Reshaping a nanobody against a carboxypeptidase regulatory-like domain

The surface this nanobody covers is a stretch of strands bearing leucine and tryptophan side chains, bordered by loops rich in glycine, proline and acidic residues. It belongs to a carboxypeptidase regulatory-like domain-containing protein from Planctomycetaceae.

Target sequence: MITGRISGWMLCLVVLALGCGASEDEGKLPVVPASGTITVPGMETAGLTLLFLPADTTNTNAWSTVGADGRFDISTYDPGDGAAVGKYKVIISGGEGPLPEDDPRLAKIPAQYKDRDQTSWEIEITSDADSNHFDLSVE

Starting nanobody: QVQLVESGGGLVQAEGSLRLSCLVSGDNFRLYFPGWYRQAPGKQREFVARIMPFGSTYYADSVRGRFTISKDNSKKTLYLQMGSLQPEDTAVYYCRLSFGDEYWGQGTQVTVSS

All structures and outcomes here are computed rather than measured, with changes in binding inferred from how a structure prediction model rates each variant's interface. Numbering runs sequentially along each chain, not by an antibody scheme. Every swap is in the binder, and each design is built on and compared with the best so far, the incumbent.

What happens with F33->L, R50->L and Y58->S? F33 in CDR1 rests on the target's L51, W63 and E96. In CDR2, R50 hydrogen-bonds to the backbone of target G97 and L99 and pairs with target E101, while Y58 lies against target G97 and P98.

Result: The design ranks far lower, and the model cannot place it reliably. Losing two rings and a charge together may remove too much, but no single swap can be blamed.

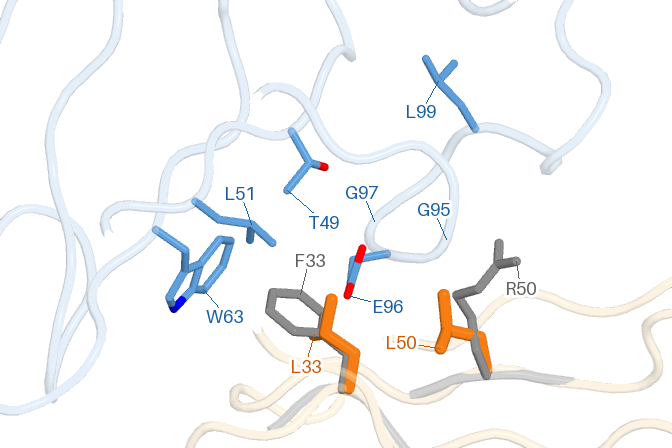
R50->L and F33->L laid onto the earlier pose near target L51, W63 and E96, with old side chains gray, new ones orange and target residues blue. Only one of the repeated predictions is pictured each time, with dashes for its possible hydrogen bonds; a bond that most other predictions lack is treated as absent in the text.

How does S98->K fare? This CDR3 serine hydrogen-bonds to the target's E96.

Result: The swap is predicted to be neutral, so the incumbent stays. Lysine lies against target G95 and E96 without forming a salt bridge, and that contact perhaps offsets the lost hydrogen bond.

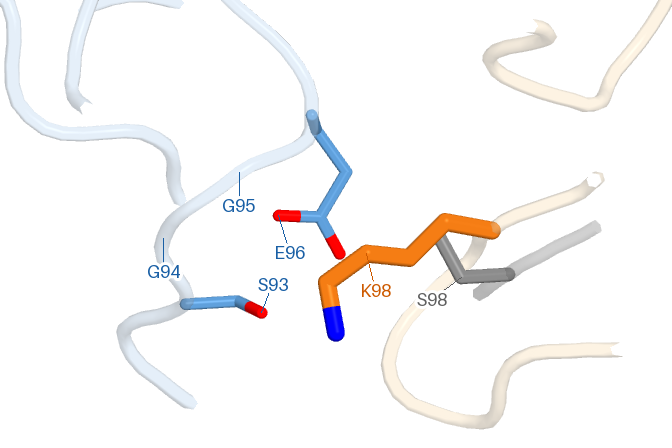
S98->K beside target G95 and E96.

What about Y58->R with F99->L? Y58 covers target G97 and P98. F99 in CDR3 sits among target L51, L53, N61, A62 and W63, and its backbone bonds to target E96 and R116.

Result: This pair ranks lower. R58 bonds to the backbone of target P98, but the new leucine keeps only target N61, and binder L31 and M52 lose contacts too. Leucine may underfill the hydrophobic patch, though its effect is not isolated.

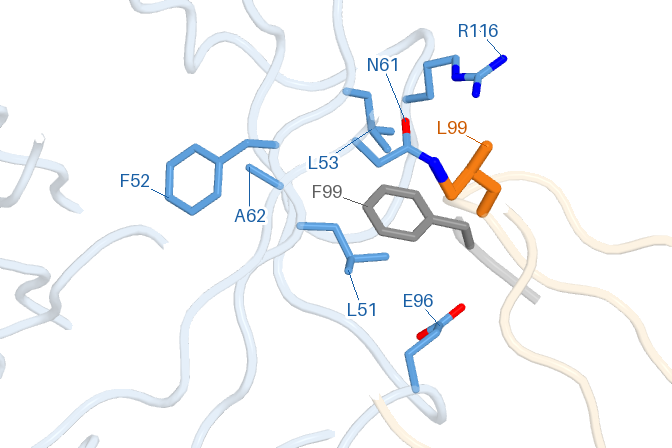
F99->L with target L51, L53, N61 and A62.

What do L31->V, F99->Y and G100->F do? L31 in CDR1 touches target T60, F99 occupies the hydrophobic patch, and neighboring G100 only grazes target L51, I91 and E96.

Result: The combination is predicted to be strongly deleterious and yields no dependable pose. An added hydroxyl and an extra ring could crowd the tip of CDR3, although the valine may also contribute.

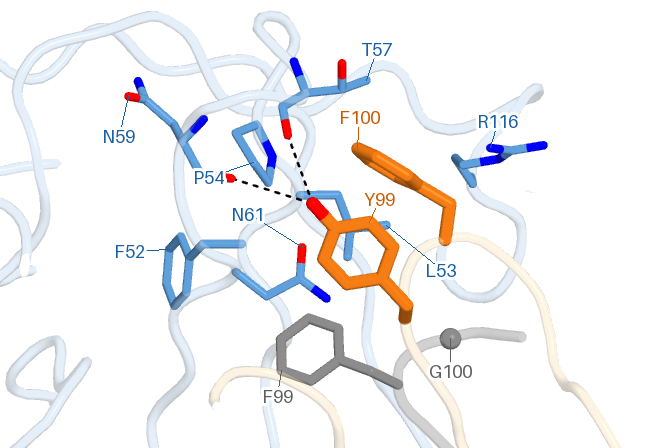
F99->Y and G100->F with target F52, L53, N61 and R116.

And S98->P with G100->H? The serine bonds to target E96, and the glycine sits just within reach of target L51, I91 and E96.

Result: The design ranks far lower, with its placement uncertain. Proline restricts the backbone and histidine adds bulk where there was no side chain, so either might distort CDR3.

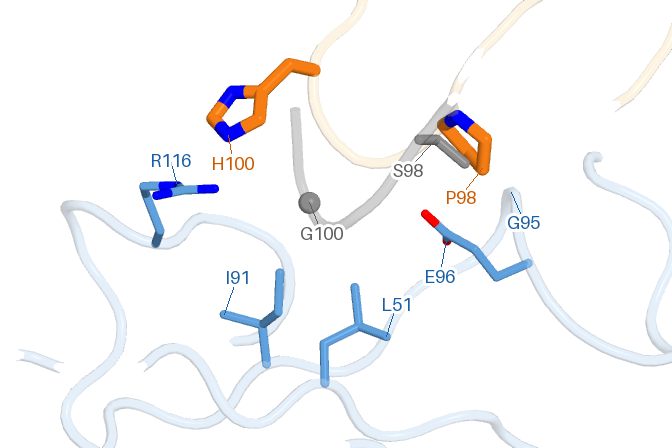
G100->H and S98->P laid onto the earlier pose near target L51, I91 and E96.

What comes of P34->V? This CDR1 proline has no consistent contact with the target.

Result: The swap is predicted to be beneficial, and this design becomes the incumbent. Valine makes no consistent contact either, while binder L31 leaves target T60 and binder Y58 leaves target G97. The contacts do not explain the gain. Valine suits strands better than proline does, so it may steady the backbone next to F33.

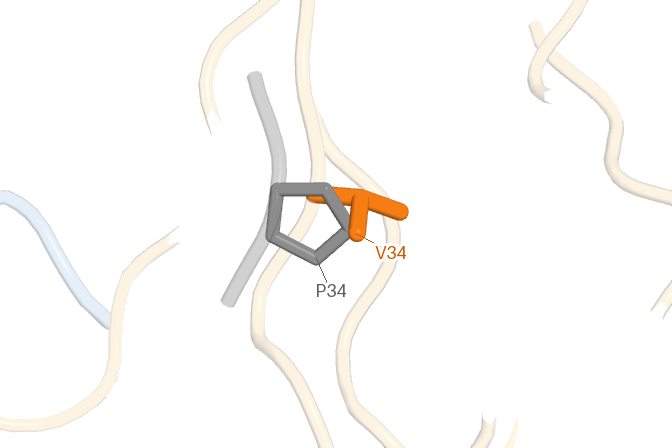
P34->V, with no target residue close enough to be drawn.

How do R50->Q, Y58->L and F99->M compare? R50 now bonds to the backbone of target G95 and G97 and pairs with target E101. Y58 touches target P98, and F99 contacts target L51, N61, A62 and W63.

Result: The ranking is about level, and the swaps are not kept. Q50 retains the bond to target G97, while L58 only skims that loop. M99 lies against target N61 and W63, with backbone bonds to target N61 and E96. Flexible methionine may substitute for the ring, and the R50 salt bridge appears dispensable here.

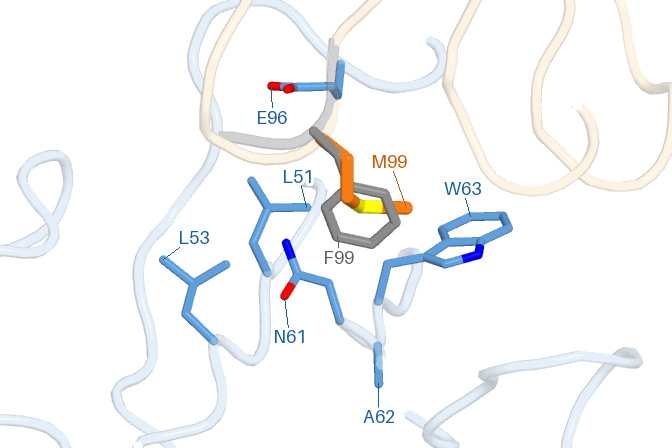
F99->M among target L51, N61, W63 and E96.

What follows from F33->L, F54->L and S98->M? F33 touches target L51, W63 and E96. F54 in CDR2 spans target W63 and the stretch from S75 to P79, and S98 bonds to target E96.

Result: Together they are predicted to be strongly deleterious, leaving no trustworthy pose. Both rings flanking target W63 are gone, which could undermine the interface, but the methionine's part is unknown.

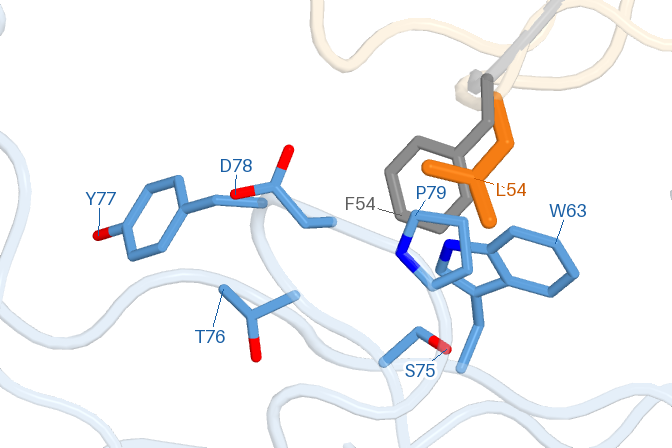
F54->L laid onto the earlier pose beside target W63 and S75 to P79.

What does F54->L do alone? The ring it replaces bridges target W63 and the loop around Y77.

Result: It ranks lower. Leucine keeps target W63, D78 and P79 but loses S75, T76 and Y77. With the rest of this binder unchanged, the smaller side chain seems to cover too little of the loop.

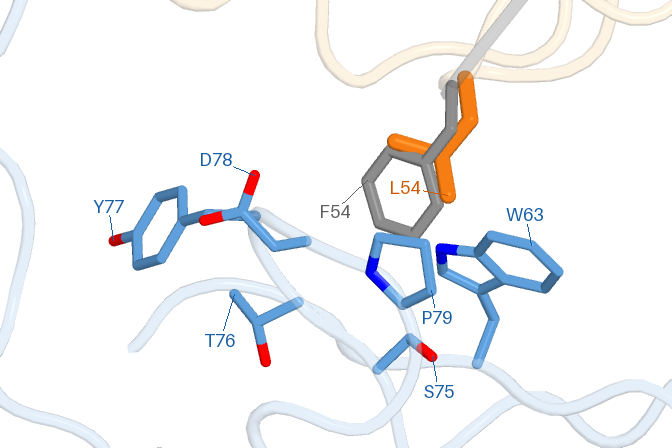
F54->L with target W63, Y77, D78 and P79.

And F54->H? The starting point is again the phenylalanine between target W63 and S75 to P79.

Result: Histidine is predicted to be deleterious. It touches only target W63 and P79, and binder R30 loses its bond to the backbone of target Y77. Gains elsewhere, including a salt bridge from binder R96 to target E96, do not compensate. A smaller, more polar ring probably suits this surface less well.

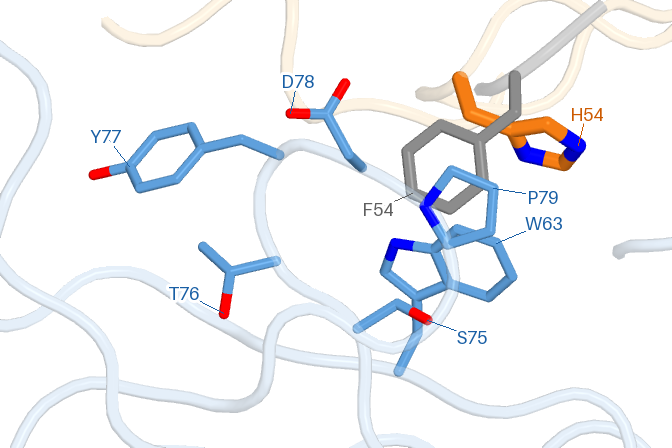
F54->H with target W63, Y77 and P79.

What happens with L31->K and D101->G? In the incumbent, L31 leans on target Y77, and D101 in CDR3 only brushes target R116.

Result: The pair ranks far lower. K31 lies against target T60 instead, the glycine has no lasting contact, and binder R30 loses its bond to target Y77. Disturbing CDR1, removing a charge near target R116 or loosening CDR3 could each be responsible.

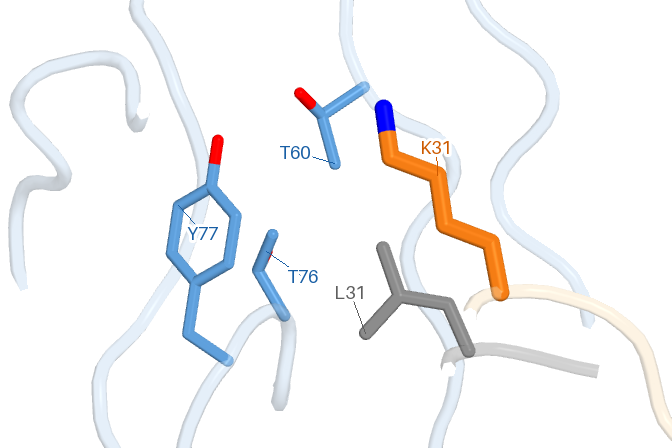
L31->K near target T60, T76 and Y77.

What about L31->Q with P53->R? L31 touches target Y77, and P53 in CDR2 sits against target W63.

Result: The predicted effect is strongly deleterious. Q31 moves to target T60, and R53 gives up target W63 for a bond to the backbone of target T76. Binder R30 trades its bond to target Y77 for a salt bridge with target E24. The new polar links may be poor replacements for nonpolar contact with aromatic rings.

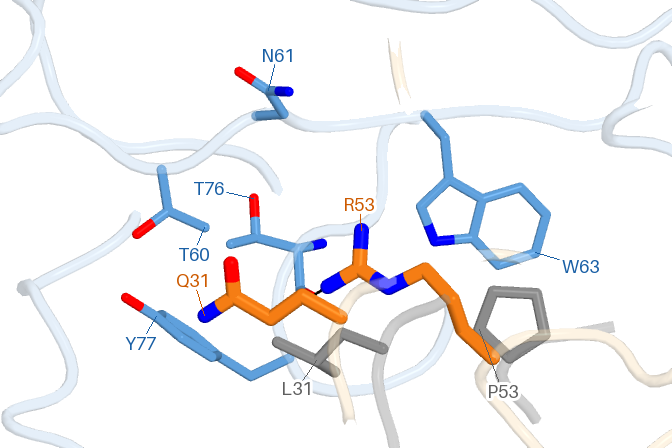
P53->R and L31->Q near target T60, W63, T76 and Y77.

How do F33->H, Y58->V and G100->T fare? F33 rests on target L51, W63 and E96, Y58 touches target P98, and the G100 backbone now bonds to target E96.

Result: The design ranks far lower and has no reliable pose. Histidine brings polarity to a largely hydrophobic spot and threonine may strain the CDR3 turn, but the three swaps cannot be separated.

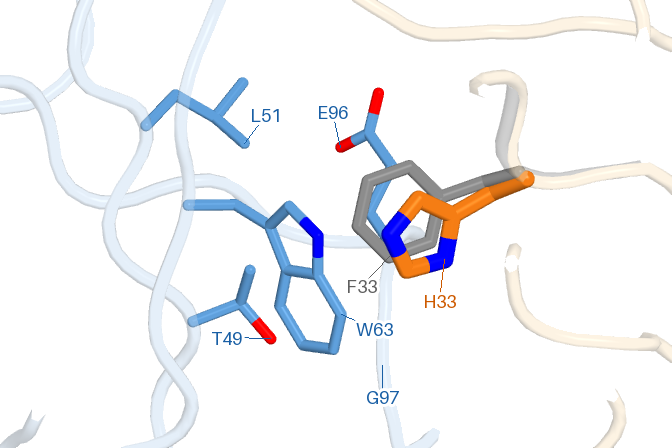
F33->H laid onto the earlier pose near target L51, W63 and E96.

What do L31->S, F54->L and R96->K do together? L31 touches target Y77, F54 covers target W63 and S75 to P79, and R96 in CDR3 bonds to the backbone of target G95.

Result: The set ranks higher and takes over as incumbent. S31 hydrogen-bonds to target N61, K96 pairs with target E101, and binder F33 gains target G97, though binder R30 loses its bond to target Y77. L54 touches target W63, D78 and P79, and now Y77 as well. Since F54->L alone ranks lower, its companions evidently outweigh or remove its cost. Perhaps the small serine lets the binder settle closer.

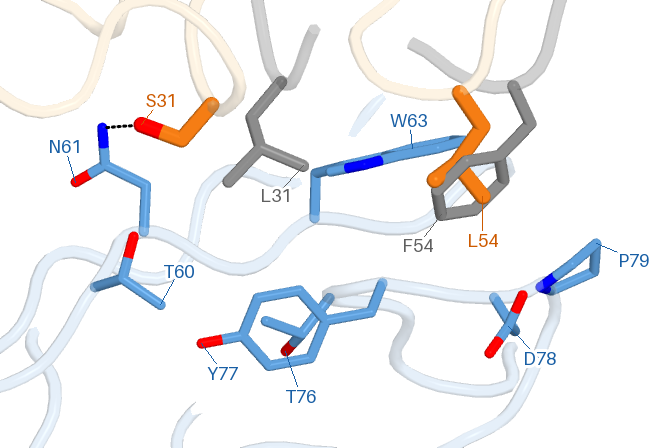
F54->L and L31->S with target N61, W63, Y77 and P79.

What comes of R50->G with S56->D? R50 bonds to the backbone of target G95, G97 and L99 and pairs with target E101. S56, also in CDR2, makes no regular contact.

Result: The pair is predicted to be beneficial and is carried forward. Neither new residue holds a steady contact. Binder Y58 gains a bond to the backbone of target G97, while binder M52 loses touch with that residue. Removing the arginine may give the target loop room, but the contacts explain little, and the aspartate's share is unknown.

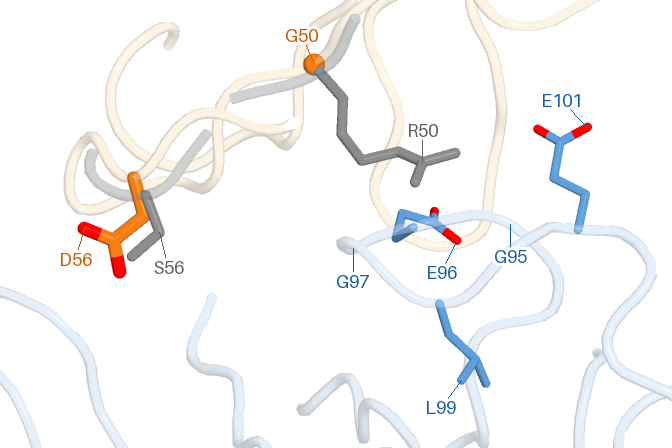
R50->G and S56->D near target G95, G97, L99 and E101.

This last design is the best overall. It carries L31->S, P34->V, R50->G, F54->L, S56->D and R96->K, ranks far higher than the start, and has a confidently predicted interface.

Final nanobody: QVQLVESGGGLVQAEGSLRLSCLVSGDNFRSYFVGWYRQAPGKQREFVAGIMPLGDTYYADSVRGRFTISKDNSKKTLYLQMGSLQPEDTAVYYCKLSFGDEYWGQGTQVTVSS

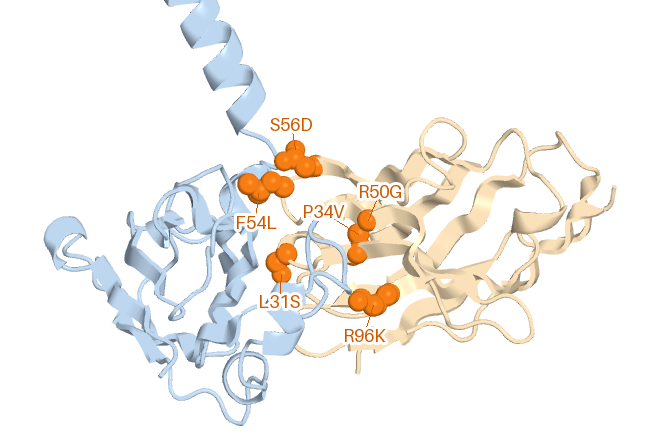
The final complex, with the target pale blue, the binder pale orange and side chains that differ from the start as orange spheres.

What does this target want from a binder? The predictions favor nonpolar cover for its W63 and L51, supplied by binder F33, P53, L54 and F99. Position 99 appears to suit phenylalanine, with methionine tolerated in one combination. At 54, phenylalanine outranks leucine and histidine as single swaps, and leucine succeeds only alongside S31 and K96.

Around that center, the predictions favor polar partners. Binder S31 bonds to target N61, R30 to target T60 and T76, Y37 to target E101, and Y58 to target G97. Binder S98 and the G100 backbone hold target E96, and binder D101 pairs with target R116. Away from direct contact, valine is preferred to proline at 34, and position 50 need not be arginine.

The changes to avoid are replacing F33 or giving G100 a side chain, since every such design loses its reliable pose. Long polar residues at 31, arginine at 53 and glycine at 101 also appear only in designs that rank far lower. All of these warnings come from combined swaps, so none is established for a single position.